An arginine in a loop lends a positive charge to one binding site on a nuclear transport factor 2 family protein from Alphaproteobacteria. The site also includes aromatic and aliphatic side chains on helices and strands, and a loop bearing two aspartates. This protein is the target, and the binder is a nanobody. All structures and binding outcomes described here come from computation, not measurement.

Target, possibly a single domain of the protein: MTATNPIDRMYDAFATGDVDTIRACFTPDARVWHSFDGDAQDVATAAQAWEALFAHSQERTVGDIRRQATADGFVQQHMFALRLPSGERKAWAVCIVVRIENGLIARLDEYIDRAGALPVGEGTLATPGF

Starting nanobody: QVQLQESGGGLVQAGGSLRLSCAASGYTVSTPENGWYRQAPGKEREFVAAIFSSGRTNYADSVKGRFTISRDNAKNTVYLQMNSLKPEDTAVYYCAASLDGLGVANYWGQGTQVTVSS

In silico complex, binder last:
């Protein structure tokens, strides 16, 4: 039982690919938004993208977490990393703005630069993926 | 599993119109990104148009104002309406989808030939 922060429960479920547990971290009317799409989606729609991601990746992790409280939730910066079927690892720097209602996620805005993915362990200036 | 099947290609006179269809199975076309690309003989595949889950669209400069991408969620199909066709539009047209939004789960159709005669 990971009782306190629904984002932590959600990302733990990302590692195992457990979409039902992920969806249970959200309020019934929650909205998920990504910077690359520009539109808020219901959780059922967002889950289709998560299912596709899980089917095509392994070793999904969230690390280097920095979290700052807001009036109704928090802002979190982290690194998201995964392994492709080819064995290649990729990582993205991510910022989320989260609204919490009744211990669940009511709004998740994810800022991520899809073109900015960094190969894990490359470059002298690259932050290691956690 | 995930399949994309293009149709609607063919031979058309310059100035004419065609509508390409991309029937999707194994996923819904409300995914983060669906689009069209094309490859002319001896050239690299190039971006033509995209439609995002929000309904927002994007076009290559060479087709803007002449081509329109759309989708029909009930038919699980993405369309490319091509008007005012030019010989330079001659290519194999491919539909494509990004199911995850990060470029991890990408799928392509087999392509449909469009030939525009002068």
């Amino acid at each position: 039982m990971t009782a306190t922060n629904p984002i932590d429960r959600m990302y733990d479920a990302f590692a195992t690919g457990d979409v039902d547990t992920i969806r249970a971290c959200f309020t019934p009317d929650a909205r998920v938004w990504h910077s690359f799409d520009g539109d808020a989606q219901d959780v059922a729609t967002a889950a289709q993208a998560w299912e596709a991601l899980f089917a095509h990746s392994q070793e999904r992790t969230v690390g280097d977490i920095r979290r700052q409280a807001t009036a109704d939730g928090f802002v979190q910066q982290h690194m998201f990393a995964l392994r492709l079927p080819s064995g290649e690892r990729k990582a993205w720097a991510v910022c989320i703005v989260v609204r919490i209602e009744n211990g669940l996620i009511a709004r998740l805005d994810e800022y991520i630069d899809r073109a900015g993915a960094l190969p894990v362990g490359e470059g002298t200036l690259a932050t290691p993926g956690f | 599993q995930v399949q994309l099947q293009e149709s609607g290609g063919g031979l058309v006179q310059a100035g004419g119109s065609l509508r390409l269809s991309c029937a999707a199975s194994g996923y819904t076309v409300s995914t983060p990104e669906n689009g069209w690309y094309r490859q002319a003989p001896g050239k690299e595949r190039e971006f033509v148009a995209a439609i995002f889950s929000s309904g927002r669209t994007n076009y290559a400069d060479s087709v803007k104002g002449r081509f329109t991408i759309s989708r029909d969620n009930a038919k699980n199909t993405v369309y490319l309406q091509m008007n005012s066709l030019k010989p330079e539009d001659t290519a194999v047209y491919y539909c494509a989808a990004s199911l995850d939004g990060l470029g991890v789960a990408n799928y392509w159709g087999q392509g449909t030939q469009v030939t525009v005669s002068s």

Residues are numbered sequentially along each chain, not by an antibody scheme, and every substitution is in the binder. At the start, Glu33 in the binder's CDR1 forms a salt bridge with that arginine, target Arg114. CDR2 meets target Asp37, Asp39 and Gln41, while CDR3 lies against a largely hydrophobic surface that includes target Leu53, Leu84 and Trp92.

The first candidate, the p.Tyr107His variant, is predicted to be a much weaker binder than the starting design. Tyr107, in CDR3, both hydrogen-bonds to target His56 and packs against it. Histidine is shorter and may be unable to do both, although the variant yields no reliable structure in which to check. Tyrosine stays.

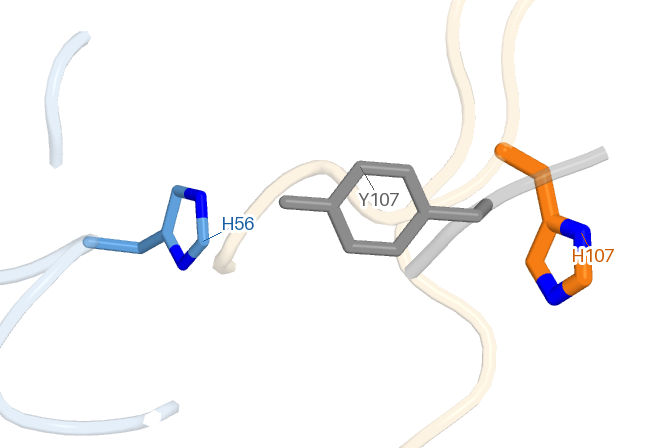
The p.Tyr107His substitution beside target His56, with the old side chain gray, the new one orange and target residues blue. Each close-up shows one of several predicted models, with close polar atoms joined by dashes; a bond that most other predictions lack is treated as absent in the text.

Next comes p.Leu102Val, which on this prediction would make binding weaker. Leu102, in CDR3, rests against target Phe36, Trp92, Ile112 and Arg114. The variant cannot be placed with confidence, but valine is equally nonpolar, so its shorter reach or different branching is the likely difficulty. Leucine is retained.

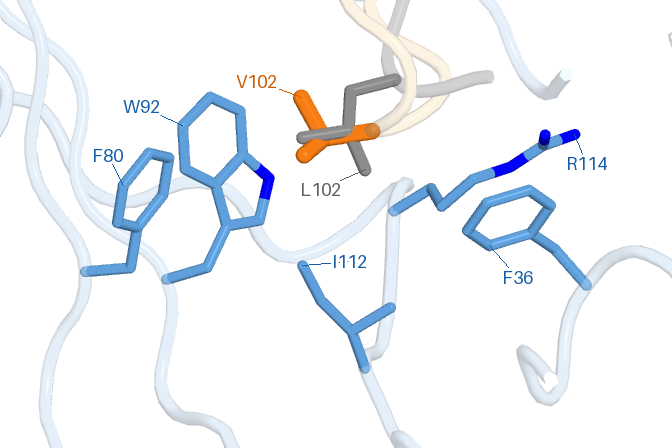
The p.Leu102Val substitution among target Phe36, Phe80, Trp92, Ile112 and Arg114.

If p.Ser54Asn, p.Gly101Arg and p.Ala105Phe go ahead together, the starting design is expected to remain the better binder. Ser54 in CDR2 touches target Asp39. In CDR3, the Gly101 backbone hydrogen-bonds to target Arg114, and Ala105 sits against target Ala52 and His56. All three replacements add bulk, but with no dependable model the loss cannot be traced to any one. None is kept.

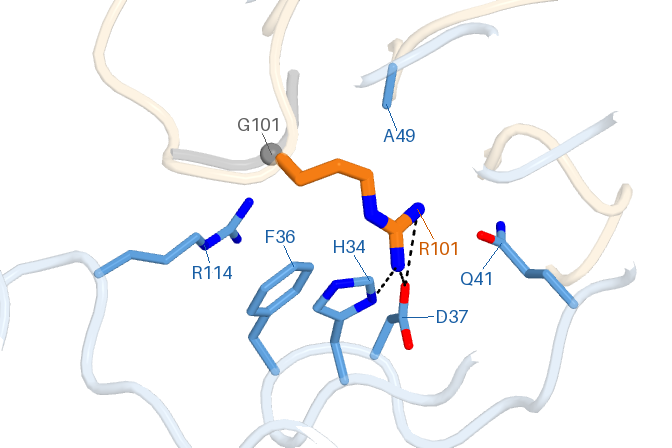
The p.Gly101Arg substitution near target His34, Phe36, Asp37 and Arg114.

If p.Ser53Val, p.Asn58Asp and p.Gly103Arg are introduced, the computed verdict for binding is improvement. In CDR2, Ser53 hydrogen-bonds to target Asp37 and Gln41, whereas Val53 holds only Asp37, through its own backbone. Position 58 makes no lasting contact with either side chain. In CDR3, Arg103 packs against target Arg114, a contact that glycine lacks. Binder Leu102 also leaves target Phe36, Ile112 and Arg114 and picks up Leu53.

Two arginines can stack their flat guanidinium groups despite their like charges, which may explain why this pairing is tolerated. Credit cannot be divided among the three substitutions, and all enter the best design so far.

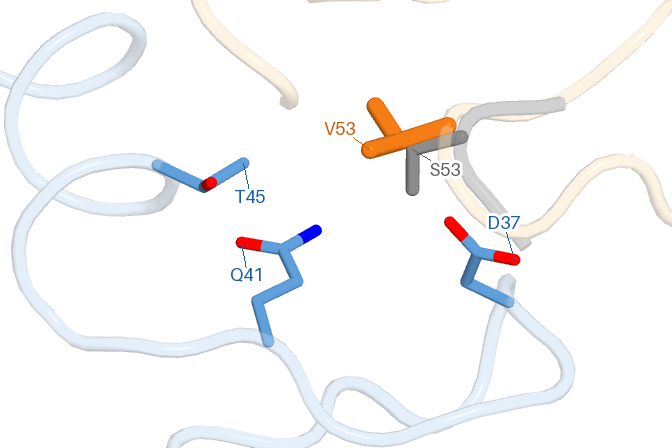
The p.Ser53Val substitution near target Asp37, Gln41 and Thr45.

Predicted affinity after p.Arg56Pro and p.Leu102Trp is greatly reduced. Arg56, in CDR2, hydrogen-bonds to the backbone of target Phe36, and binder Leu102 now lies against target Leu53 and Trp92. Proline cannot donate a hydrogen bond, and tryptophan may be too large for the leucine's place. Either could be responsible, as no credible binding arrangement emerges. Both are discarded.

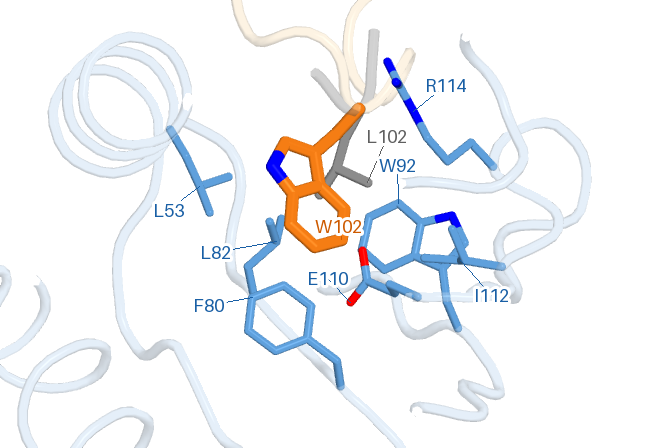
The p.Leu102Trp substitution among target Leu53, Phe80, Trp92 and Arg114.

The variant with p.Glu33Trp and p.Leu102Asp is modelled as a far weaker binder than the best design so far. It removes the charge that pairs with target Arg114 and puts a carboxylate where leucine meets target Leu53 and Trp92. Losing a salt bridge and burying a charge are both plausible costs, though its position on the target is too uncertain to confirm either. The pair is rejected.

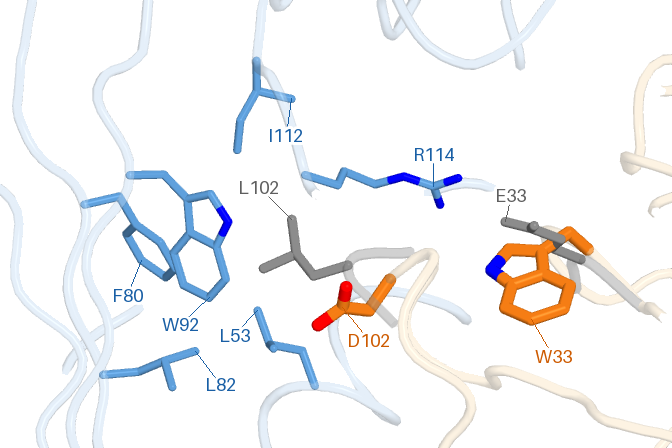
The p.Leu102Asp and p.Glu33Trp variant laid onto the earlier design's pose, with target Leu53, Trp92 and Arg114.

The following candidate combines p.Phe52Leu and p.Asp100Gly, which on this prediction would weaken binding. In CDR2, Phe52 packs against target Asp37, and Leu52 keeps that contact while adding Phe36. In CDR3, Asp100 packs against target Ala52 and Leu53, which Gly100 only grazes. Elsewhere, binder Arg56 loses its hydrogen bond, Leu102 leaves target Leu53, and Ala105 leaves target His56. Glycine may loosen CDR3, but the leucine could share the blame. Neither is carried forward.

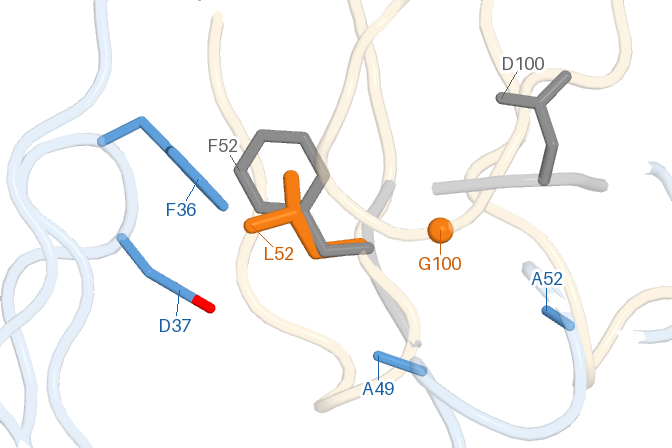
The p.Phe52Leu and p.Asp100Gly substitutions, with the old binder laid onto the new pose, near target Phe36, Asp37, Ala49 and Ala52.

If p.Leu99Thr goes ahead, the best design so far is expected to be the better binder by a wide margin. Leu99, in CDR3, merely brushes target Gln48, Ala49 and Ala52, and the threonine variant has no trustworthy placement. Such light contacts do not explain so large a loss; perhaps leucine supports the shape of the loop. It remains in place.

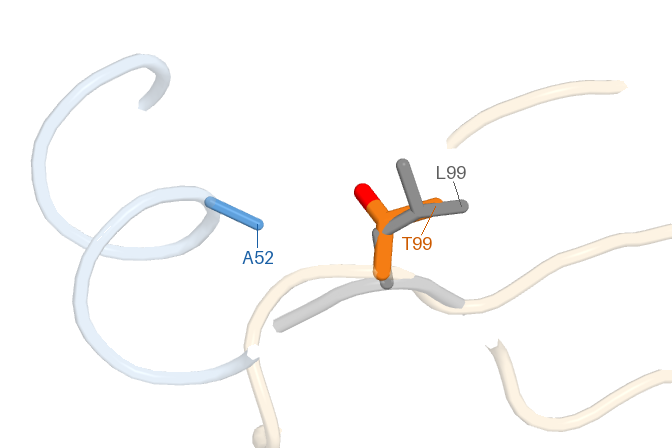
The p.Leu99Thr variant laid onto the earlier design's pose, beside target Ala52.

With p.Ser54Lys and p.Gly101Gln introduced, the modelled verdict is improved binding. Lys54 still packs against target Asp39 but lacks the hydrogen bond that Ser54 makes to Asp37. Gln101 preserves the backbone hydrogen bond to target Arg114 while placing a side chain where there was none. Nearby, binder Leu102 gains target Phe80, and Val104 trades target Trp92 for Leu53 and His56. Better seating of CDR3 may underlie the gain. Both substitutions join the best design so far.

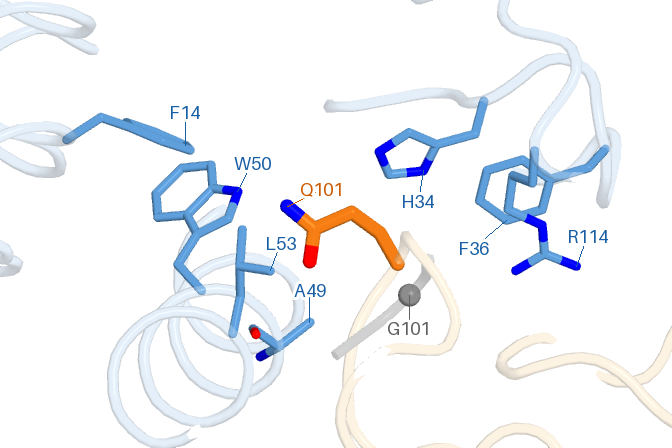
The p.Gly101Gln substitution among target His34, Phe36, Trp50, Leu53 and Arg114.

Computed affinity after p.Arg56Met and p.Arg103Leu is sharply reduced. In the current design, binder Arg56 hydrogen-bonds to the backbone of target Asp37, and Arg103 lies against target Arg114. Methionine cannot supply that bond, and leucine offers no guanidinium group for stacking. The complex is too uncertain to show which matters more, and both arginines stay.

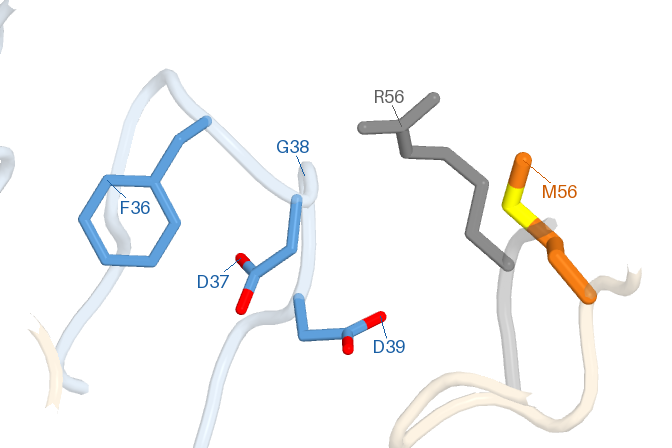
The p.Arg56Met substitution beside target Phe36, Asp37, Gly38 and Asp39.

The p.Lys54Ser variant is predicted to be a much stronger binder than the best design so far. Lysine only packs against target Asp39. The restored serine hydrogen-bonds to target Asp37 through both backbone and side chain, bonds to the backbone of Gly38, and packs against Gly38 and Asp39. Binder Val53 regains its backbone bond to Asp37, and Ser30 in CDR1 gains a hydrogen bond to target Gln48.

A small hydroxyl side chain apparently suits this acidic loop better than a long, positive one. The candidate becomes the best design so far. It also differs from the design preceding the lysine and glutamine pair only by Gln101, so that earlier gain can now be credited to the glutamine.

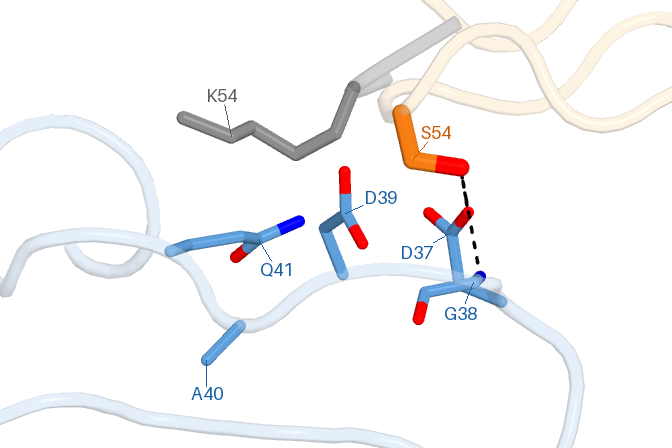
The p.Lys54Ser substitution against target Asp37, Gly38, Asp39 and Gln41.

Another candidate carries p.Asp100Asn, p.Gln101Met and p.Leu102Ala, which on this prediction would make binding much weaker. These CDR3 neighbors cover a broad patch: Asp100 meets target Ala52 and Leu53, Gln101 meets His34 and Arg114, and Leu102 meets Leu53, Phe80 and Trp92. No convincing complex results. A cavity left by alanine would fit the earlier valine result, but the other changes may contribute. All are dropped.

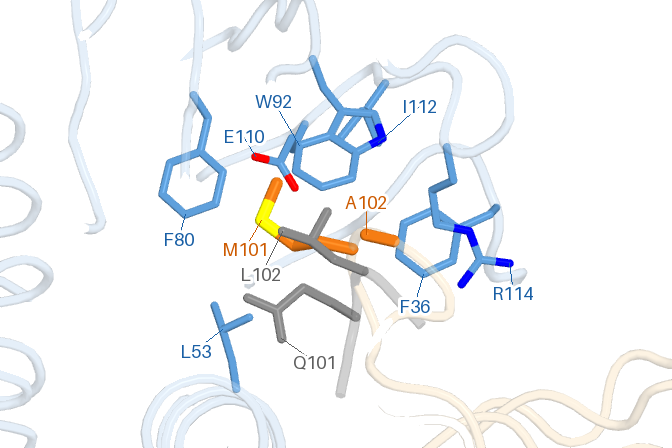
The p.Gln101Met and p.Leu102Ala substitutions near target Phe36, Leu53, Phe80, Trp92 and Arg114.

If p.Arg103Ile goes ahead, the best design so far is expected to bind far better than the variant. Isoleucine removes the like-charge pairing with target Arg114, but also the packing, and makes only a glancing contact with target Leu84. Binder Val53 and Gln101 gain contacts with target Gln41, and Gln101 with Phe36, while Val29 and Ser30 lose target Gln48. The arginine seems to be worth more than its repulsion costs, perhaps by holding the binder's orientation, and it is kept.

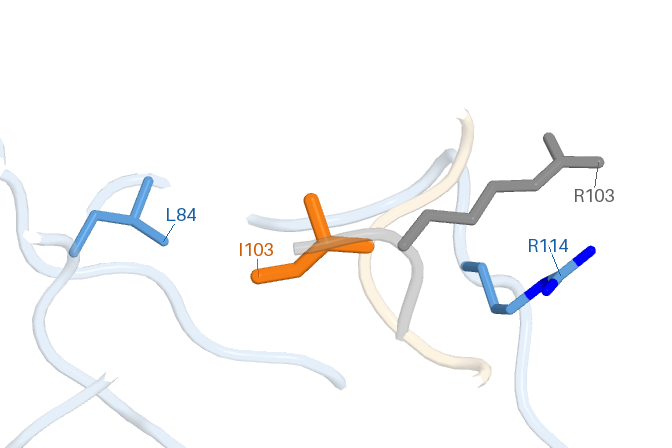
The p.Arg103Ile substitution with target Leu84 and Arg114.

If p.Val104Thr is introduced, the predicted verdict is severely impaired binding. Val104, in CDR3, packs against target Leu53 and Leu84, whereas Thr104 keeps Leu84 and exchanges Leu53 for Trp92. Binder Arg56 and Gln101 pick up contacts, but Val29 and Ser30 again release target Gln48. Because threonine nearly matches valine in shape, the likely cost is a hydroxyl group in nonpolar surroundings. Valine stays.

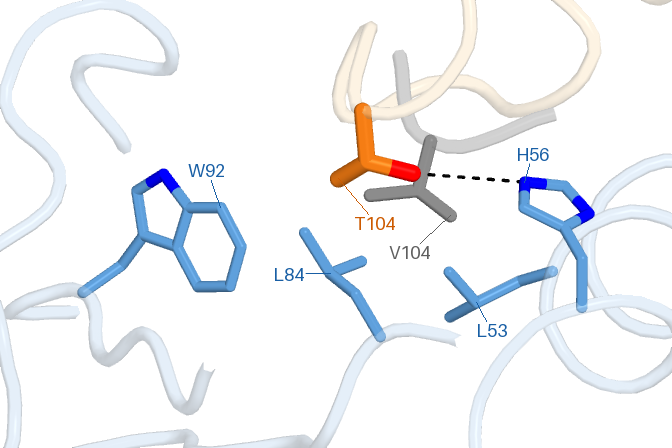
The p.Val104Thr substitution among target Leu53, His56, Leu84 and Trp92.

Modelled affinity after p.Ser54His, p.Gln101Thr and p.Arg103Gln is greatly reduced. His54 still touches target Asp39, but replaces serine's bonds to Asp37 and Gly38 with one to the Ala40 backbone. Thr101 retains glutamine's contacts and adds target Phe36, and Gln103 still packs against target Arg114. Binder Thr31 takes over target Gln48 from Val29 and Ser30. The loss of serine's bonds is a reasonable suspect, though it is not isolated here. The set is rejected.

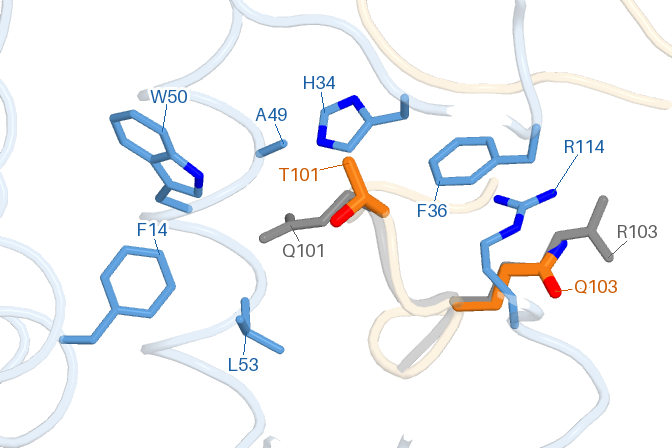
The p.Gln101Thr and p.Arg103Gln substitutions with target His34, Phe36 and Arg114.

The variant with p.Val53Ser and p.Gln101Tyr is computed to be a much weaker binder than the best design so far. Ser53 bonds to target Gln41 in place of valine's backbone bond to Asp37. Tyr101 keeps target His34 and Arg114 and adds Phe36, Trp50 and Leu53, while target Gln48 again passes from binder Val29 and Ser30 to Thr31. Extra packing evidently does not ensure a better prediction, and either change may be shifting the binder. Neither is adopted.

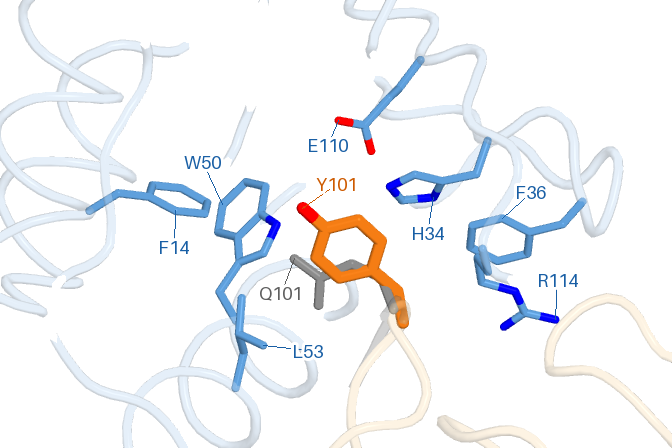
The p.Gln101Tyr substitution among target His34, Phe36, Trp50, Leu53 and Arg114.

The best design overall is therefore the one obtained by restoring Ser54. It differs from the start by p.Ser53Val, p.Asn58Asp, p.Gly101Gln and p.Gly103Arg, and is predicted to bind far more strongly, with a confidently modelled interface.

Final nanobody: QVQLQESGGGLVQAGGSLRLSCAASGYTVSTPENGWYRQAPGKEREFVAAIFVSGRTDYADSVKGRFTISRDNAKNTVYLQMNSLKPEDTAVYYCAASLDQLRVANYWGQGTQVTVSS

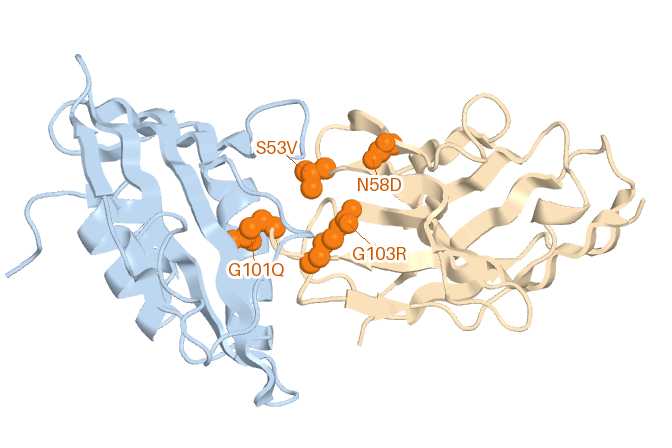
The final complex, with the target pale blue, the binder pale orange and side chains that differ from the start as orange spheres.

For this target, the predictions favor nonpolar CDR3 side chains of the proper size: leucine at binder position 102 against target Leu53, Phe80 and Trp92, and valine at 104 against target Leu53 and Leu84. They also favor Tyr107 bonded to target His56, and Leu99 despite its sparse contacts. Around target Arg114, they favor Gln101 and Arg103, alongside a salt bridge from Glu33 that is never tested alone. The loop from target Phe36 to Asp39 is best met by a small hydrogen-bonding serine at binder position 54, supported by the Val53 backbone and Arg56, while Val29 and Ser30 hold target Gln48.

The predictions argue against shortening Leu102, making position 104 polar, trading Arg103 for an aliphatic residue, or placing lysine at 54 simply because the target loop is acidic. Close fit and well-placed hydrogen bonds appear to be better guides here than charge or added contact alone.